The target is a TfoX/Sxy family protein from Hyphomicrobiales: MIEDPRFTAIADLFVDDSRVSHGTMMASYGLKVGGKIFAMLVGGRLVVKLPKPRVDALVAAGLAERFDPGHGRPMKEWASLIGDEPDWAGLAREAIAFVGASPVGRGLG

The starting antibody Fv is: VH: EVQLQQPGPVLVKPGPSVKISCKASGFTYNFDEIHWVKQSHGKSLEWIGLVFTLDGNTYYNQQFKGKATLTVDTSSSTAYMDLNSLTSEDSAVYYCTRELILTGDDPVWGTGTTVTVSS VL: QIVLTQSPALMAASPGEKVTITCSVSSSVKGAMLHWYQQKSETSPKPWIYGTSNLASGVPVRFSGSGSGTSYSLTISSMEAEDAATYYCQQEDGALRTFGGGTKLEIK

The site spans target strands carrying Lys32, Lys36, Met40 and Trp78, and loops around Ser18, Met25 and Pro69. Numbering runs sequentially along each chain rather than by an antibody scheme. All structures and binding outcomes here are computed predictions, not measurements. Each variant is compared with the template, the best design so far.

Problem. What does heavy-chain G104Q + light-chain N54Y do to the starting design?

Solution. It is expected to make little difference. Heavy-chain Gln104, in CDR-H3, keeps glycine's backbone hydrogen bond to target Lys36 and also rests against that residue, while light-chain Tyr54 only grazes target Gly34 and Gly100. The pose shifts and contacts with target Met40 and Val42 are lost, perhaps cancelling any gain. The template stays.

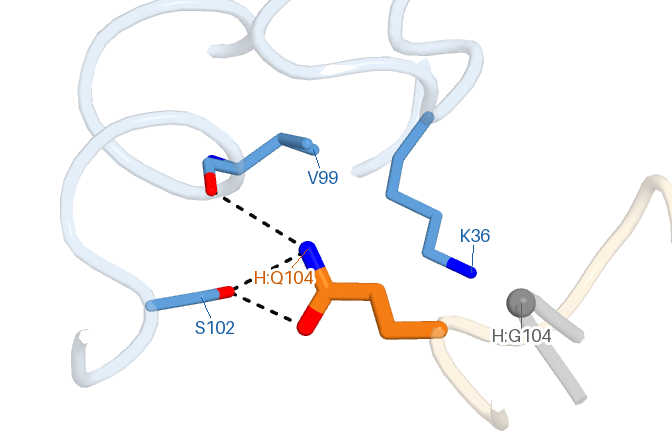
Heavy-chain G104Q near target Lys36, Val99 and Ser102, with the old side chain gray, the new one orange and target residues blue. These views use one predicted model apiece and draw its polar contacts as dashes; the description keeps to bonds found in a majority of the models.

Problem. How does light-chain G31T + E92W fare?

Solution. This pair is expected to hurt badly. In the template, light-chain Gly31 hydrogen-bonds to target Ser18, backbone to backbone, and light-chain Glu92 forms a salt bridge with target Lys32. Tryptophan cannot supply that charge, a plausible cost, though the variant has no reliable pose to inspect.

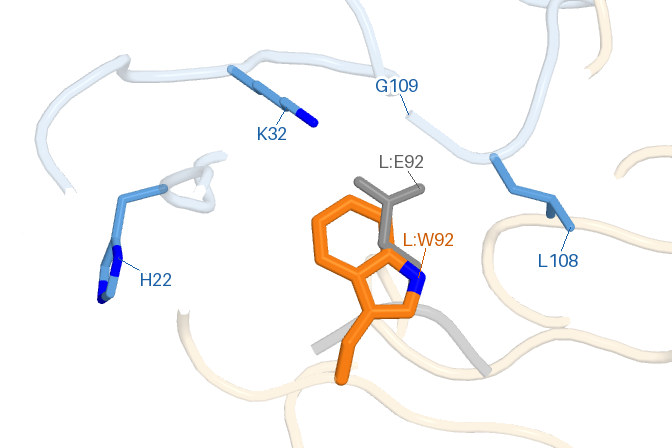
Light-chain E92W near target His22 and Lys32.

Problem. What follows from heavy-chain G104E with light-chain K30Q + S57G + G94N?

Solution. The mutations are expected to hurt. Heavy-chain Gly104 bonds to target Lys36, while the three light-chain positions touch the target faintly at most. An acid beside a lysine sounds attractive, but the variant's placement is uncertain and the contacts do not explain the loss.

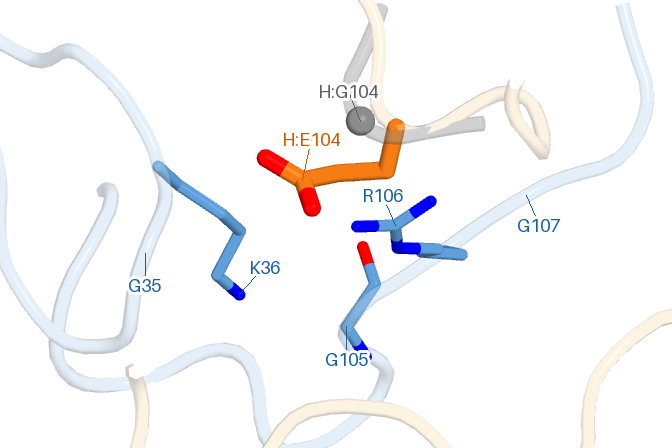
Heavy-chain G104E near target Gly35, Lys36 and Arg106.

Problem. What about heavy-chain F27Y + F31R with light-chain L55I + E92Y?

Solution. Expect this set to hurt greatly. No dependable complex emerges, but two changes are suspect. Heavy-chain Phe31 lies on a nonpolar patch of target Met40, Val42, Phe67 and Pro69, a poor setting for arginine, and replacing light-chain Glu92 again removes the charge partner of target Lys32.

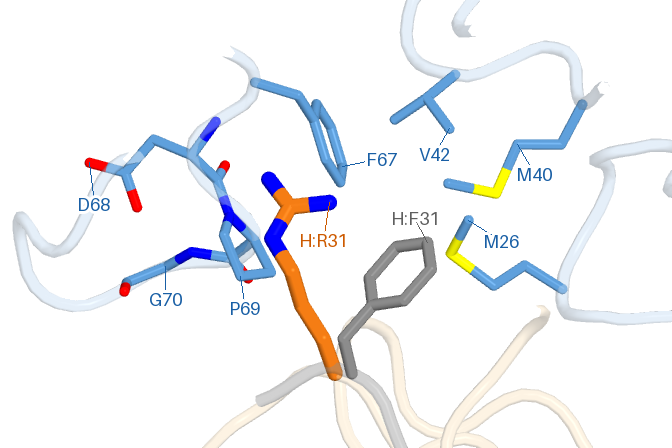
Heavy-chain F31R laid onto the earlier pose, near target Met40, Val42, Phe67 and Pro69.

Problem. How does heavy-chain N30K + F52L with light-chain G31K + G94D compare?

Solution. It too is expected to hurt badly. Of the replaced residues, only light-chain Gly31 has a steady contact, with target Ser18. The others skim the target's loops, and without a trustworthy pose the cause remains open.

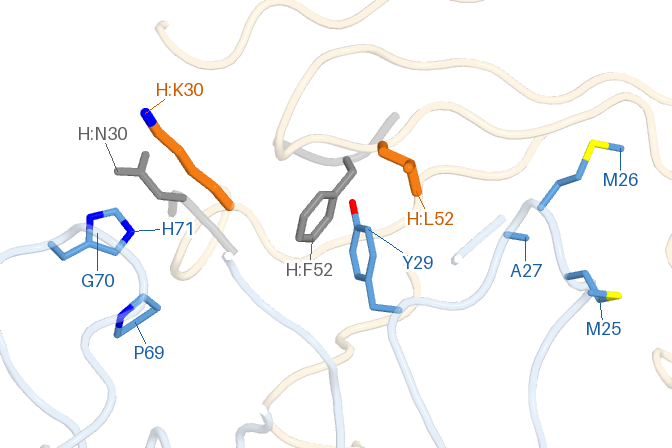
Heavy-chain N30K + F52L near target Met25, Pro69 and His71.

Problem. What happens with heavy-chain E33I + G104Q and light-chain Y50T + N54Y?

Solution. The combination is expected to help greatly and becomes the template. In a shifted pose, heavy-chain Gln104 keeps its bond to target Lys36, nestles against target Lys36, Lys49 and Trp78, and hydrogen-bonds to the backbone of target Ile37. Light-chain Tyr54 now covers target Gly34 and Gly100, bonding to the latter's backbone. Light-chain framework position 50 trades tyrosine's contact with target Lys36 for a threonine hydrogen bond to the backbone of target Gly34. Heavy-chain Ile33 meets target Tyr29, where glutamate only brushed a nearby loop, and heavy-chain Phe27 and Tyr29 gain contacts too.

G104Q + N54Y achieved little alone, so E33I, Y50T or both appear necessary. Perhaps the smaller threonine lets the neighboring residues settle in.

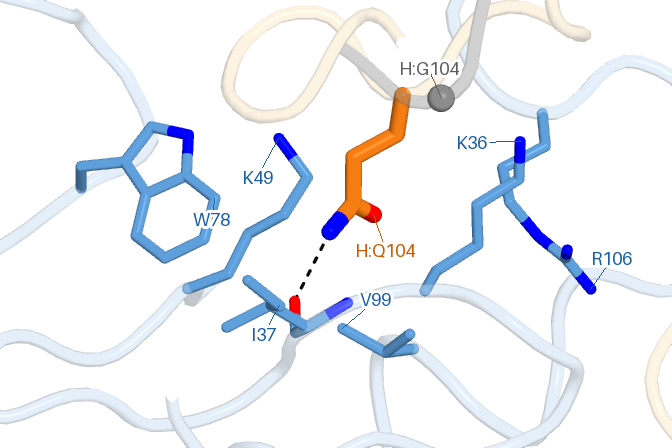
Heavy-chain G104Q near target Lys36, Ile37, Lys49 and Trp78.

Problem. What does heavy-chain F27L + N30H + D106E with light-chain G94N do to this template?

Solution. It is expected to hurt considerably. Heavy-chain His30 gains a hydrogen bond to target His71, but heavy-chain Leu27 loses phenylalanine's contact with target Arg73. An aromatic face suits arginine's flat, charged end, which may matter here. The other two mutations lose only faint contacts, and the shifted pose pulls heavy-chain Tyr29 off target Met75.

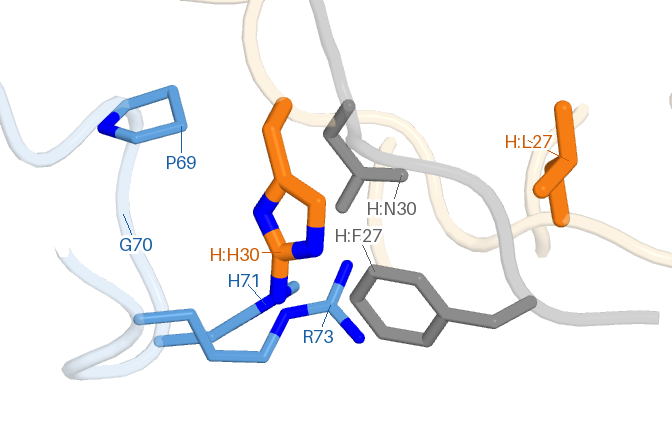
Heavy-chain N30H + F27L near target His71 and Arg73.

Problem. How does heavy-chain F27L + Y29Q with light-chain G51R + L55F fare?

Solution. These mutations are expected to hurt badly. Contact with target Arg73 disappears again, and heavy-chain Gln29 turns to target His71, leaving the nonpolar Pro69 and Met75 that tyrosine covered. Light-chain Arg51 and Phe55 reach target Gly34 and Arg106 respectively, but the binder moves and CDR-H3 loses its backbone bonds to target Trp78 and Lys36. The new contacts seem a poor exchange.

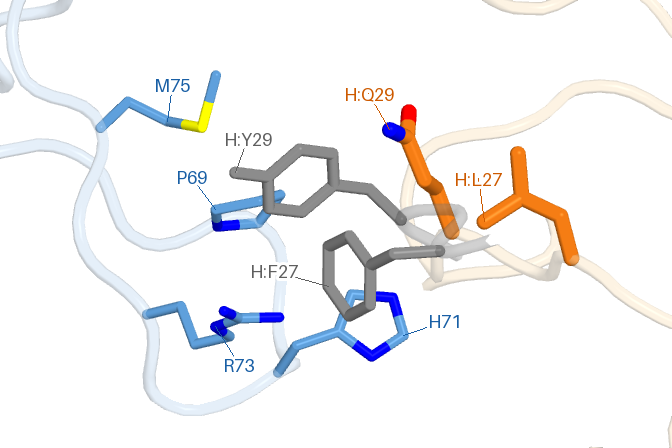
Heavy-chain Y29Q + F27L near target Pro69, His71, Arg73 and Met75.

Problem. What follows from heavy-chain F27W + Y29V with light-chain G51Y + A95W?

Solution. The set is expected to hurt a great deal. It alters the heavy-chain rings lying against target Arg73, Pro69 and Met75, and adds bulk where small light-chain residues skim target Gly34, Gly35 and Met25. Crowding is possible, but the model cannot place this variant with confidence.

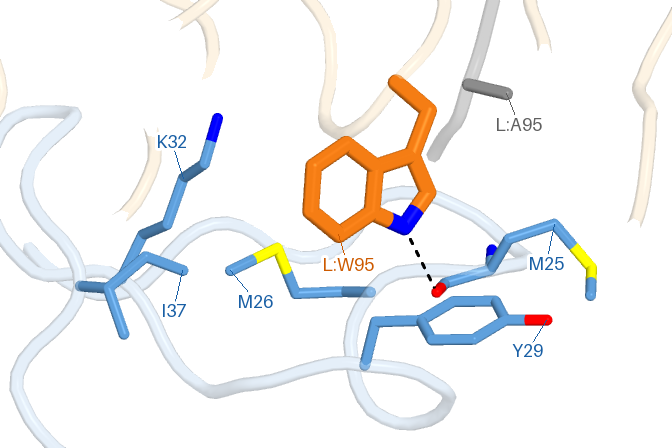
Light-chain A95W near target Met25, Met26 and Tyr29.

Problem. What about heavy-chain Y59K + light-chain G51L?

Solution. Expect the pair to hurt greatly. Heavy-chain position 59, without a steady contact in this template, now reaches target Met1. Light-chain Leu51 presses against target Gly34, Gly35 and Val104, while the pose shifts and heavy-chain Phe27 and Tyr29 lose their partners. All three larger residues tried at light-chain 51 accompany large predicted losses, suggesting limited room, though none is tested alone.

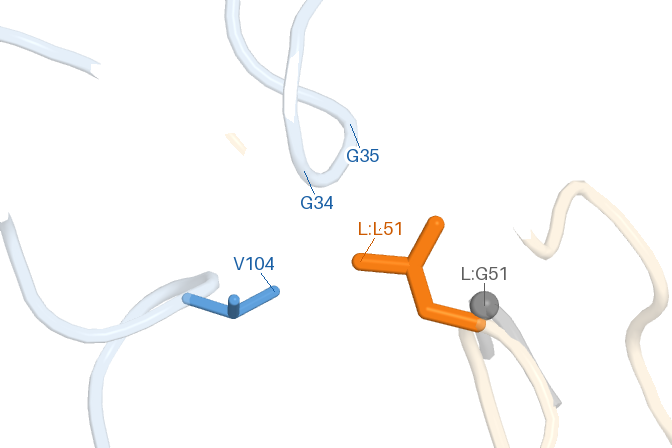
Light-chain G51L near target Gly34, Gly35 and Val104, with the old binder laid onto the new pose.

Problem. How does heavy-chain Q104F + light-chain T50L compare?

Solution. It is expected to hurt. Heavy-chain Phe104 finds packing with target Lys49, Phe98, Val99, Arg106 and Gly107, but the hydrogen bonds to target Lys36 and Ile37 vanish. Light-chain Leu50 lacks the hydroxyl to bond with target Gly34, and light-chain Tyr54 loses its bond as the pose moves. Nonpolar surface seems an inadequate substitute where the target offers exposed backbone.

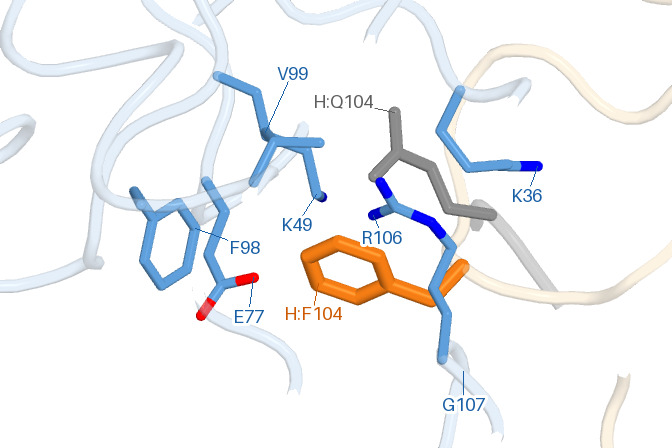
Heavy-chain Q104F near target Lys36, Lys49, Phe98 and Val99.

Problem. What happens with heavy-chain F27W + Y29K + Q104N and light-chain Y54F?

Solution. This variant is expected to hurt badly. Heavy-chain Trp27 and Lys29 hold no steady contacts, so an aromatic at position 27 is no guarantee. Heavy-chain Asn104, a carbon shorter than glutamine, retains only the backbone bond to target Lys36. Light-chain Phe54 still covers target Gly34 but, lacking a hydroxyl, makes no bond to target Gly100. Any of these losses could contribute.

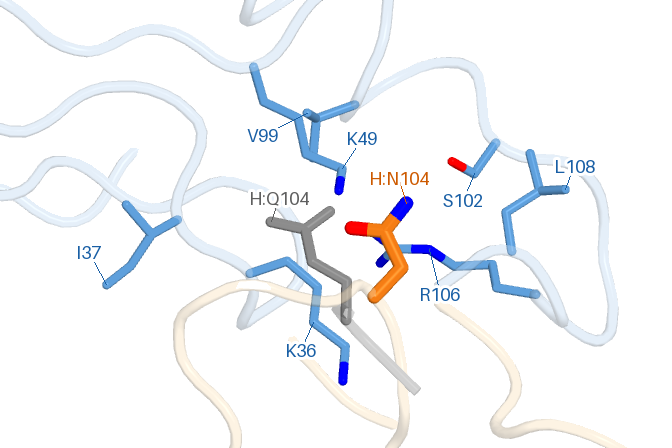
Heavy-chain Q104N near target Lys36, Ile37 and Lys49.

Problem. What does heavy-chain L54Y + light-chain G31E do?

Solution. The pair is expected to help and is carried forward as the template. Light-chain Gly31 had come to touch the target's Ser18 loop only loosely. Glutamate restores the backbone bond to target Ser18 and adds another hydrogen bond and packing there, fitting chemistry for a serine partner. Light-chain Ala32 also meets target Val20. Heavy-chain Tyr54 merely grazes target Val42 and Pro69, so G31E is the likelier contributor, though it is not isolated.

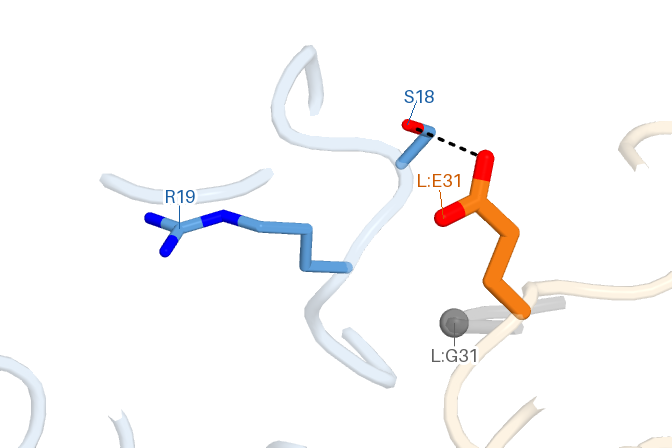
Light-chain G31E near target Ser18 and Arg19, with the old binder laid onto the new pose.

Problem. How does heavy-chain I33E with light-chain M33D + L34F + Y54N fare?

Solution. It is expected to hurt considerably. Light-chain Asn54 loses tyrosine's contacts with target Gly34 and Gly100, and the bond from light-chain Thr50 goes too. Light-chain Asp33 hydrogen-bonds to target Ser21 but gives up methionine's packing against target Ser21 and Lys32. Heavy-chain 33 and light-chain 34 have no steady contact before or after, so any effect of theirs is unexplained.

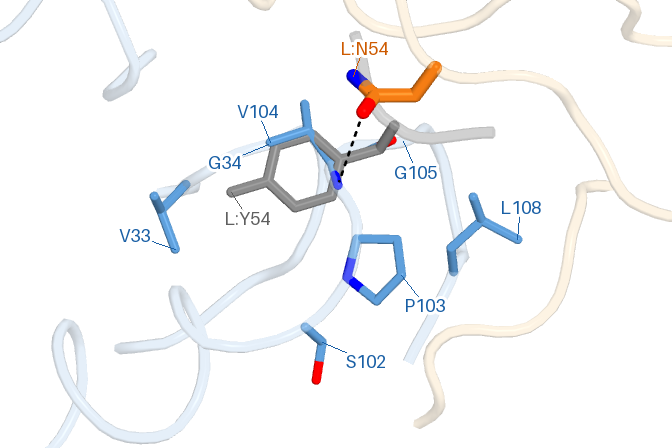
Light-chain Y54N near target Gly34, Ser102 and Val104.

Problem. What follows from heavy-chain I33M + Y54K + D106E with light-chain E31R?

Solution. These mutations are expected to hurt greatly. Light-chain Arg31 abandons target Ser18 for Ser21 and His22, and light-chain Ala32 leaves target Val20 as the pose shifts. Heavy-chain Met33 gains target Met26, while heavy-chain Lys54 and Glu106 remain peripheral. Losing the hold on the Ser18 loop is a plausible cause, and the template stays.

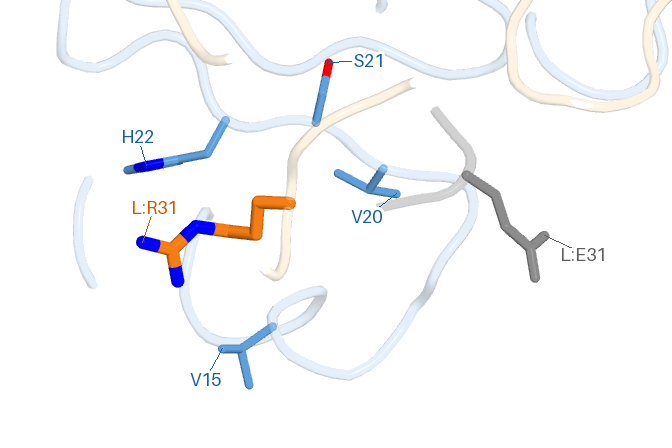
Light-chain E31R near target Val20, Ser21 and His22, with the old binder laid onto the new pose.

The best design carries heavy-chain E33I + L54Y + G104Q and light-chain G31E + Y50T + N54Y. It has a confidently modeled interface and is predicted to bind far better than the start: VH: EVQLQQPGPVLVKPGPSVKISCKASGFTYNFDIIHWVKQSHGKSLEWIGLVFTYDGNTYYNQQFKGKATLTVDTSSSTAYMDLNSLTSEDSAVYYCTRELILTQDDPVWGTGTTVTVSS VL: QIVLTQSPALMAASPGEKVTITCSVSSSVKEAMLHWYQQKSETSPKPWITGTSYLASGVPVRFSGSGSGTSYSLTISSMEAEDAATYYCQQEDGALRTFGGGTKLEIK

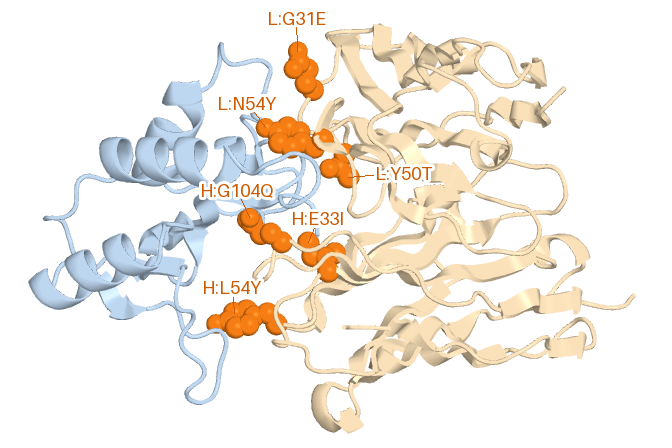
The final complex, with the target pale blue, the binder pale orange and side chains that differ from the start as orange spheres.

For this target, the predictions favor a nonpolar surface beside a network of hydrogen bonds. Heavy-chain Phe31, Tyr29 and Leu102 cover the target patch formed by Met40, Phe67, Pro69, Met75 and Trp78, with heavy-chain Phe27 against target Arg73. The target's exposed backbone suits polar groups with the appropriate reach: glutamine at heavy-chain 104 for Lys36 and Ile37, threonine at light-chain 50 for Gly34, and tyrosine at light-chain 54 for Gly100. Glutamate at light-chain 31 holds target Ser18, while light-chain Glu92 and heavy-chain Glu99 pair with target Lys32.

The predictions disfavor replacing the CDR-H1 aromatics, removing the acid at light-chain 92, enlarging light-chain Gly51, placing a positive charge at light-chain 31, and trading hydrogen bonds for nonpolar bulk. Every variant combines mutations, so these preferences are inferred from groups of changes rather than established position by position.